Scientist: The target is a thiamine pyrophosphate enzyme TPP-binding domain-containing protein from Acidobacteriota, possibly just one domain of it: MTRAESIALALSLLGEGDIVVAADGAISREAYRALDRARTFYMLGSMGQVASIALGLAMTRPERIVALDGDGNLLMGFGGLAMVGGLKPANLYHLVLDNGCYATTGGQPALSRMVDLAAAATGAGYKWARRCLSGGDARAAIESWLAARGPALLDLEVTGEDPEPAPRVPMTPEEMATRARAALAVR

The starting design is a 64-residue minibinder: DEELKELVIDLALAFIAGMSFDKIEKLLEKTISYAIKNIKTKEDEPILKVLYFLGGEYKVEKAQ

Modelled complex:
């Protein structure tokens, strides 16, 4: 299953009240193309901080908080894993779209294939952490992840790339902040 | 403390939107100052840990 297909599947299984924080770049663009929701917040900066931002929301909001993260982005902000595991927000669900990308943007290439992110999350204190290999049943893994007690991390190996990259999310920083604040005012 | 929760949410949204360093720094300082003066229960103490962690990540990003 590709990254875009995995994001679309995960979003399709969420309730209207669930809050999503999507990592900057391709993950946000693919989440927007798949299913834009008032409560999906597309990061427009702050690389490496998806987990820590989602943690801040999980500590202050009762809703399920879903972090859509990349393996490279998580490795850039690896301290966030320790904060989530240590503070144990039961409502935080962390999906890592693990493509093993040879990114040129500051992550070490292929480290996600050398570092067992699910084992690291377990060691950090996550209540549930699993890895789903690219040949595995991604739907079953996503369903199990959403059914688990949080904080829960799924390291989902994705394959292939979308032949046509998703277009830029058509929101300014001000529009994103305004929409997100309005969405949080509605319970 | 509901005021503290709202400040943390404002801070989270500022990070999400990629707001300017000046705005994030002001909001972070305001939120931490409020938390230090007004946290009275152990249930609110984990919020202060999250604030200090976000502040540390912000300082690393600003140095770049």
């Amino acid at each position: 299953m590709t990254r875009a297909e995995s994001i679309a599947l995960a979003l399709s299984l969420l309730g209207e009240g669930d809050i999503v924080v999507a990592a900057d770049g391709a993950i946000s663009r693919e989440a927007y193309r798949a299913l834009d929701r008032a409560r999906t917040f597309y990061m427009l900066g702050s690389m490496g901080q998806v987990a820590s931002i989602a943690l801040g929301l999980a500590m202050t909001r009762p809703e399920r908080i879903v972090a859509l993260d990349g393996d490279g982005n998580l490795l850039m902000g690896f301290g966030g894993l320790a904060m989530v595991g240590g503070l144990k927000p039961a409502n935080l669900y962390h999906l890592v779209l693990d493509n093993g990308c040879y990114a040129t943007t500051g992550g070490q290439p292929a480290l996600s294939r050398m570092v067992d992110l699910a084992a690291a999350a377990t060691g950090a204190g996550y209540k549930w952490a699993r890895r789903c290999l690219s040949g595995g049943d991604a739907r079953a893994a996503i369903e199990s992840w959403l059914a688990a007690r949080g904080p829960a991390l799924l390291d989902l190996e994705v394959t292939g790339e979308d032949p046509e990259p998703a277009p830029r999310v058509p929101m300014t920083p001000e529009e994103m902040a305004t929409r997100a604040r309005a969405a949080l005012a509605v319970r | 403390d509901e005021e503290l929760k709202e400040l943390v949410i404002d801070l989270a949204l500022a990070f999400i939107a990629g707001m300017s360093f000046d705005k994030i720094e002001k909001l972070l300082e305001k939120t931490i100052s409020y938390a230090i003066k007004n946290i009275k229960t152990k249930e609110d103490e984990p919020i202060l840990k999250v604030l200090y962690f976000l502040g540390g990540e912000y300082k690393v990003e600003k140095a770049q």

How does it sit on the target?

Colleague: The predictions cannot place this three-helix binder reliably. Every structure and binding effect here is a computed estimate that experiments would have to confirm. Substitutions are always in the binder, and each mutant is compared with the parent sequence, the best design so far.

Scientist: Would you expect Glu6 to Asp, in helix 1, to help engage the target?

Colleague: No, predicted engagement is about the same, so Glu6 stays. The side chain shortens but keeps its charge, and the binder's placement remains uncertain.

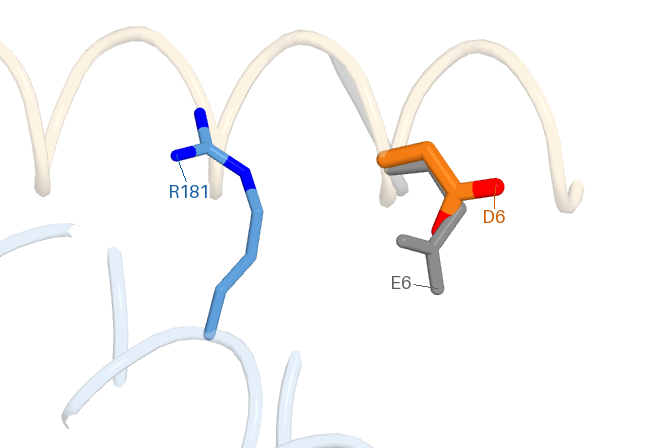
Glu6 to Asp near target Arg181, with the old side chain gray, the new one orange and the target blue. Dashes in these pictures mark polar contacts in a single prediction; the text goes by what most predictions agree on, which may be fewer bonds.

Scientist: Should I prioritize Ile9 to Phe, Leu13 to Ala and Phe15 to His, all in helix 1?

Colleague: No, predicted binding falls, so leave them out. Ala13 and His15 reduce the helix's hydrophobic surface, but without a reliable pose, contacts cannot explain the decline.

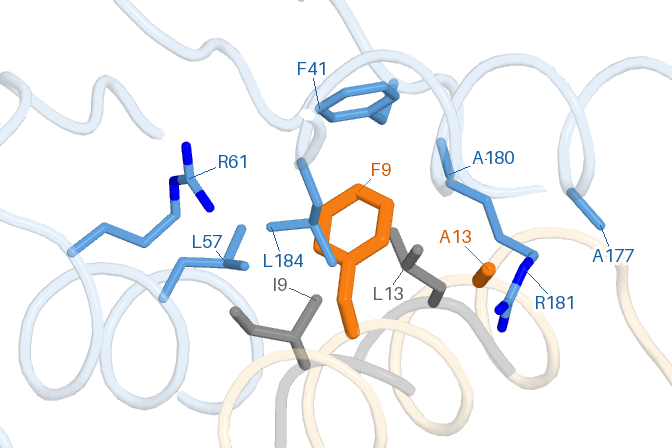
Ile9 to Phe and Leu13 to Ala, with target residues including Phe41, Arg61 and Leu184.

Scientist: What is the expected effect of Asp10 to Trp with Phe15 to Gln?

Colleague: They are expected to diminish binding and are dropped. Helix 1 trades a charge for a bulky ring, and a ring for an amide. Its placement stays unresolved, and neither substitution can be blamed alone.

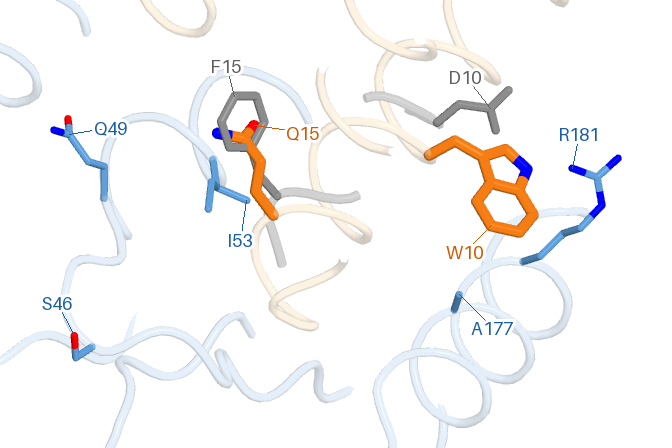
Phe15 to Gln and Asp10 to Trp, with target residues including Ser46, Ile53 and Arg181.

Scientist: Do Ile16 to Leu, Ala17 to Trp and Val50 to Leu bring stronger binding than the parent sequence?

Colleague: No, modelled binding weakens, and the parent sequence stands. The mutant adds bulk to helices 1 and 3, but offers no trustworthy contacts to interpret.

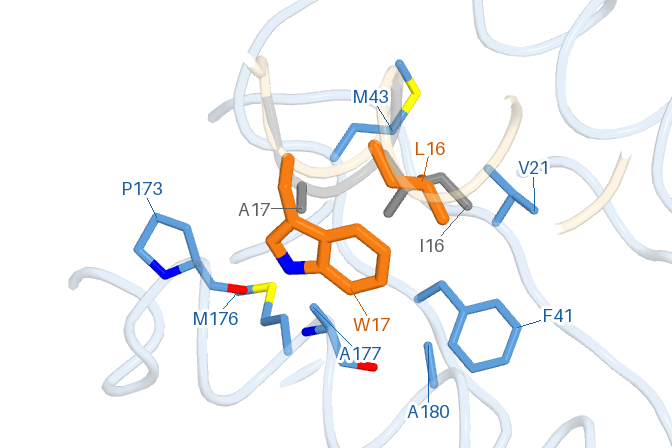
Ile16 to Leu and Ala17 to Trp, with target residues including Phe41, Met43 and Pro173.

Scientist: How would binding shift with Val8 to Ser and Glu61 to Arg?

Colleague: It is predicted to weaken, so neither is kept. Helix 1 becomes more polar and a charge reverses in helix 3. The pose is still uncertain, leaving the cause open.

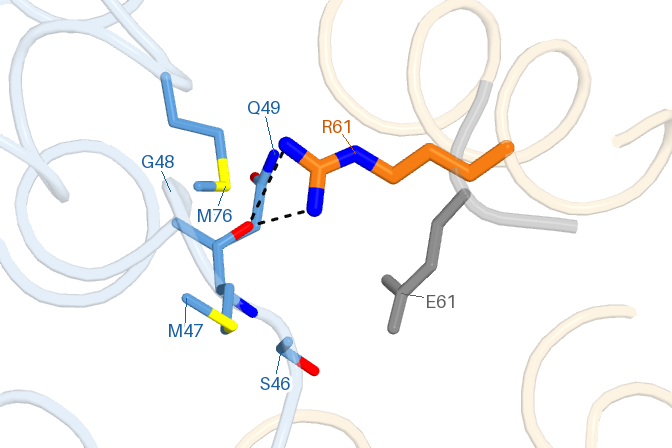
Glu61 to Arg, with target residues including Ser46, Met47 and Gln49.

Scientist: Would Lys5 to Tyr help the binder engage?

Colleague: Yes, it is predicted to help greatly, and this mutant becomes the parent sequence. The binder now has a defined pose, with Tyr5 in helix 1 resting against target Thr60. The broad ring may help seat that end of the helix.

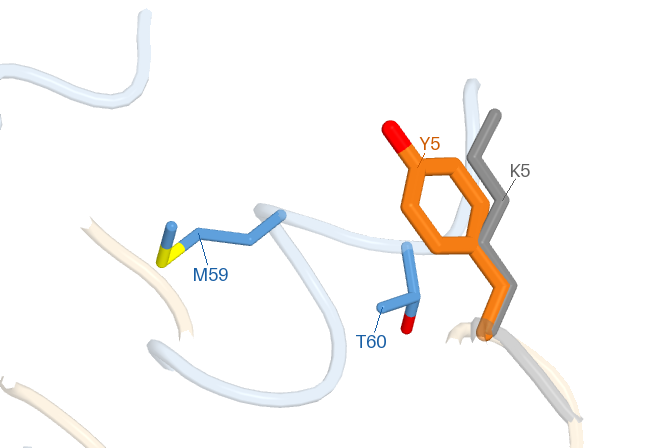
Lys5 to Tyr beside target Met59 and Thr60.

Scientist: Should I prioritize Glu57 to Thr, in helix 3?

Colleague: There is no particular reason to; computed binding hardly changes, and Glu57 stays. Thr still touches target Gln49 but loses glutamate's hydrogen bonds to target Gln49 and Ser52. Those bonds may add little net benefit.

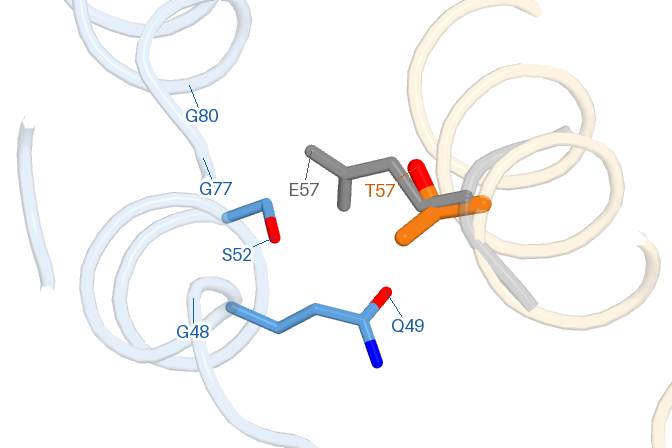
Glu57 to Thr, with target residues including Gln49 and Ser52.

Scientist: Briefly, what should Glu61 to Gly do?

Colleague: It is expected to have essentially no effect and is not kept. Glu61 only grazes the target loop at Ser46, Met47 and Gln49, so there may be little to lose. Gly makes no lasting contact, while binder Phe15 gains packing against target Ser46.

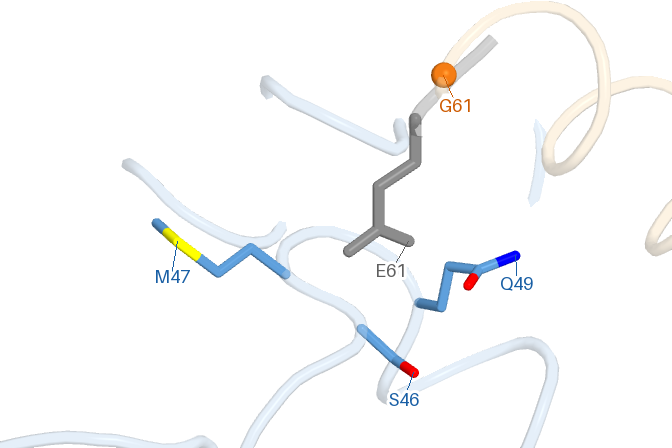
Glu61 to Gly near target Ser46, Met47 and Gln49.

Scientist: Does Phe53 to His, in helix 3, give stronger binding?

Colleague: Yes, stronger binding is predicted, and His53 joins the parent sequence. Phe lies against target Ser52, Gly79, Gly80 and Met83. His keeps the Gly79 and Met83 contacts and hydrogen-bonds to Ser52, suggesting that a polar ring suits this partly polar patch. Binder Glu61 also settles against target Ser46.

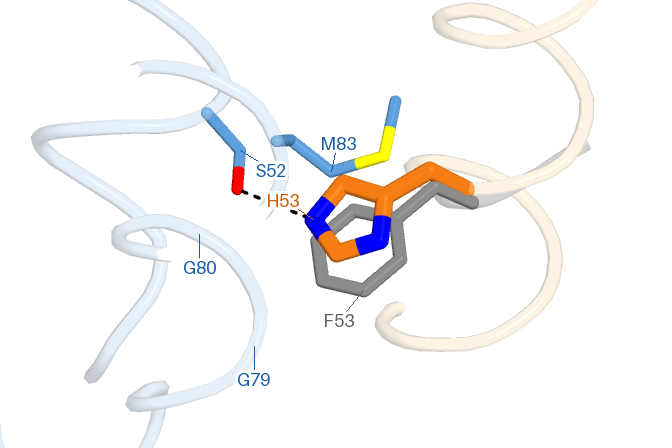
Phe53 to His among target Ser52, Gly79, Gly80 and Met83.

Scientist: How would binding shift with Leu28 to Phe, in helix 2?

Colleague: The prediction is weaker binding, so Leu28 stays. Neither side chain steadily touches the target, but contacts shift elsewhere: binder Leu13 gains target Leu184, for example, while binder His53 loses target Gly79. The larger ring may disturb the binder's own packing.

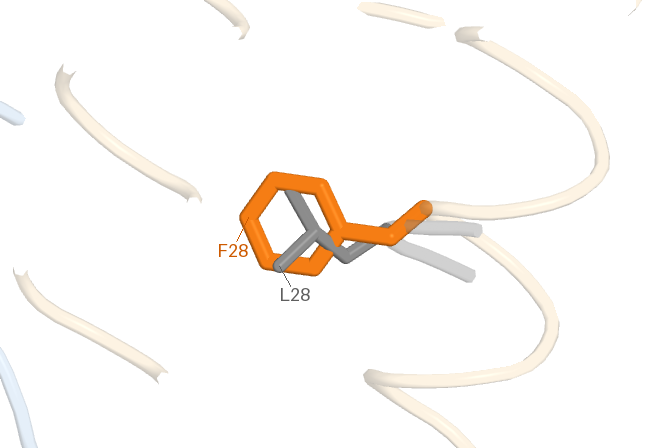
Leu28 to Phe, with no target residue close enough to draw.

Scientist: Would you expect Tyr5 to Phe with Pro46 to Leu to help?

Colleague: No, they are predicted to hinder engagement severely and are discarded. In the parent sequence, Tyr5 meets target Thr60, and Pro46 in helix 3 meets target Met59 and Leu87. The mutant loses its defined pose. The missing hydroxyl, the larger residue at 46, or both could be responsible.

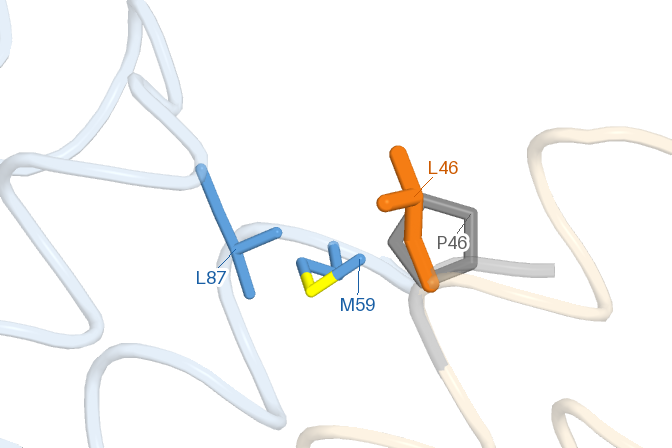
Pro46 to Leu near target Met59 and Leu87.

Scientist: Does a mutant with Tyr5 to Lys, Ala12 to Leu and Pro46 to Asp deserve priority?

Colleague: Yes, predicted binding rises, and all three carry forward. In helix 1, Ala12 reaches only target Leu57, whereas Leu also covers target Ile53 and Gly56, plausibly filling hydrophobic space. Lys5 keeps the contact with target Thr60, so tyrosine seems dispensable here. Asp46 retains target Leu87 but loses Met59, which binder Ile47 picks up. No substitution can take sole credit.

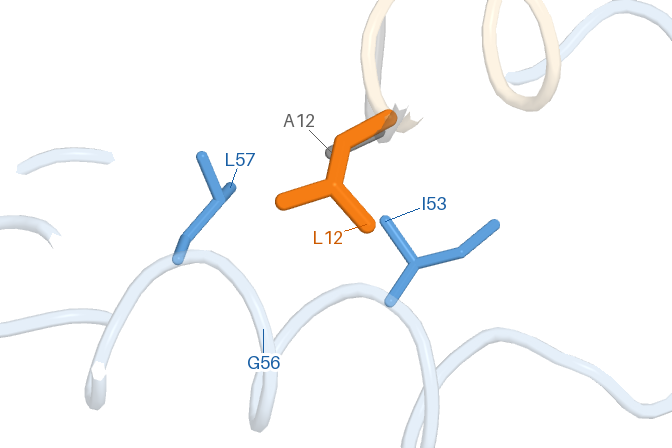
Ala12 to Leu beside target Ile53, Gly56 and Leu57.

Scientist: What effect do you expect from Leu12 to Met with His53 to Val?

Colleague: I expect diminished binding, so the parent sequence holds. Met touches the same residues as Leu. Val keeps target Met83 but loses Gly79 and the Ser52 hydrogen bond, and binder Glu57 loses its bond to target Gln49. Those losses may outweigh new packing elsewhere, though methionine's flexibility could also matter.

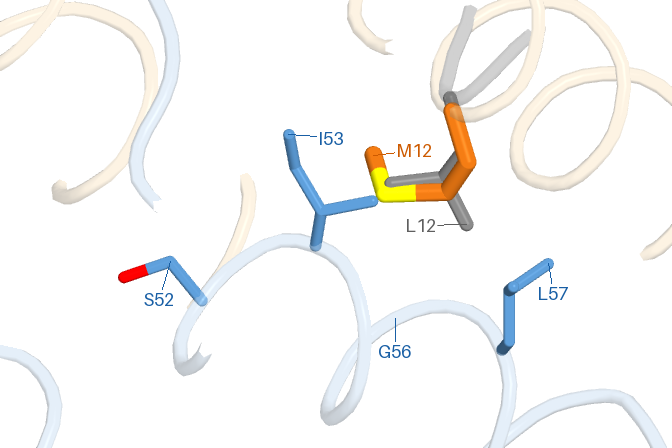
Leu12 to Met beside target Ser52, Ile53, Gly56 and Leu57.

Scientist: Does Lys59 to Glu, in helix 3, strengthen binding?

Colleague: Yes, computed binding is stronger, and Glu59 is kept. Neither residue holds a target contact, and binder Glu6 loses its salt bridge to target Arg181, so contacts do not explain the gain.

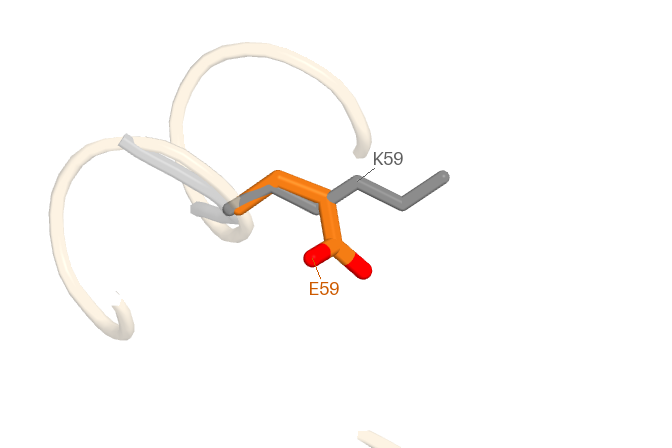
Lys59 to Glu, with no target residue near enough to show.

Scientist: How would binding respond to Phe15 to Asn, Ile16 to Trp and Glu61 to Gln?

Colleague: It is predicted to weaken, so none is adopted. Phe15 lies against target Ile53 and makes a backbone hydrogen bond to target Ser46; Asn only brushes them. Trp16 touches more of the target and bonds to its Tyr42 backbone, but loses Ile16's backbone pairing with target Leu44. Gln61 gains a hydrogen bond to target Gln49. The additions may not repay a poorer fit along the target loop.

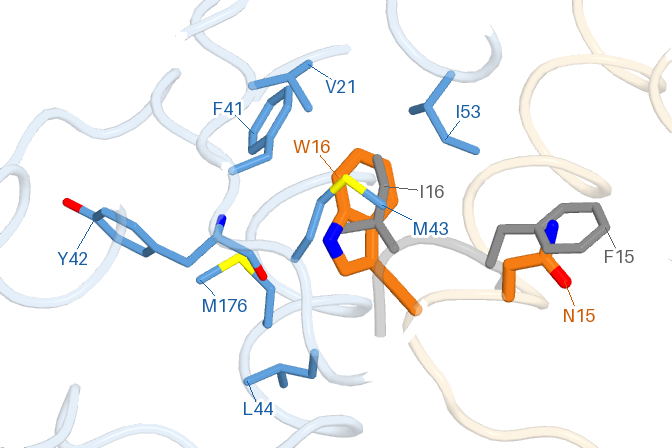
Ile16 to Trp and Phe15 to Asn, with target residues including Tyr42, Leu44 and Ile53.

Scientist: Would Phe15 to Gln with Gly55 to Lys aid engagement?

Colleague: Yes, they are predicted to help, and both enter the parent sequence. Gln15 still lies against target Ile53 and hydrogen-bonds to target Ser46, where Phe relied on a backbone bond. Binder Ile16 adds backbone pairing with target Gly45, and binder Glu61 bonds to target Gln49. Lys55 has no lasting target contact but may stabilize helix 3. Gln15 also appears in the weaker Trp10 mutant, so its own contribution is uncertain.

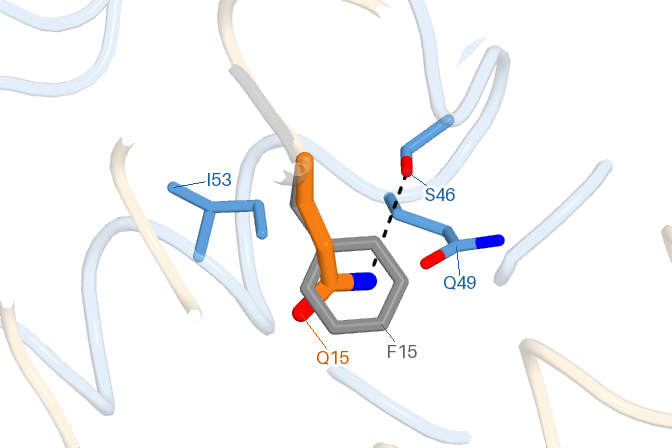
Phe15 to Gln beside target Ser46, Gln49 and Ile53.

Scientist: Should I prioritize Met19 to Leu, in the loop after helix 1?

Colleague: Not especially; predicted binding is about level, so Met19 stays. Met skims target Pro173, Glu174 and Ala177. Leu rests on Pro173, and binder Ala17 gains target Ala177, without evident benefit.

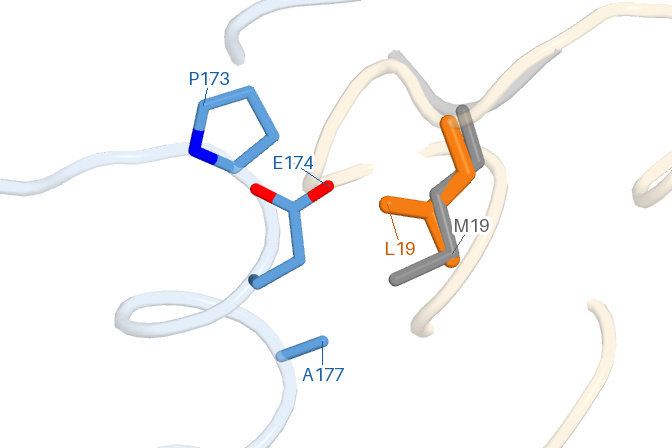
Met19 to Leu near target Pro173, Glu174 and Ala177.

Scientist: Which design ranks best overall?

Colleague: The one carrying Ala12 to Leu, Phe15 to Gln, Pro46 to Asp, Phe53 to His, Gly55 to Lys and Lys59 to Glu. It has a confidently modelled interface and far better predicted binding than the start: DEELKELVIDLLLAQIAGMSFDKIEKLLEKTISYAIKNIKTKEDEDILKVLYHLKGEYEVEKAQ

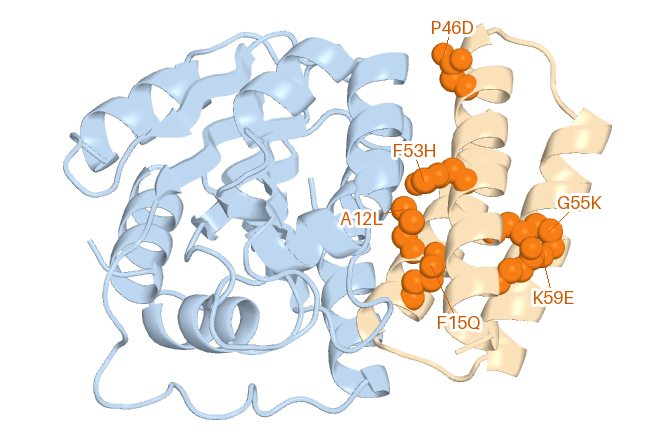
The whole final complex, with the target pale blue, the binder pale orange and side chains that differ from the start as orange spheres.

Scientist: What does this target want from a binder?

Colleague: The predictions favor a hydrophobic face on helices 1 and 3, bordered by polar partners. Binder Val8 and Ile9 meet target Thr60, Leu12 covers target Ile53, Gly56 and Leu57, and Leu13 and Ile16 share target Phe41. Binder Ile47 and Val50 add aliphatic packing against target Met59 and Leu55.

Among polar contacts, the clearest preference is binder His53, a ring that both packs and hydrogen-bonds to target Ser52. The best design also pairs binder Asp10 with target Arg181, Gln15 with target Ser46, and the Ile16 backbone with target Leu44 and Gly45. Away from the interface, Glu is favored over Lys at binder position 59.

The predictions argue against Phe at binder position 28. More tentatively, because these come in combinations, they disfavor Leu46, Trp at 10, 16 or 17, and shrinking interface side chains to Ala13, Asn15 or Val53.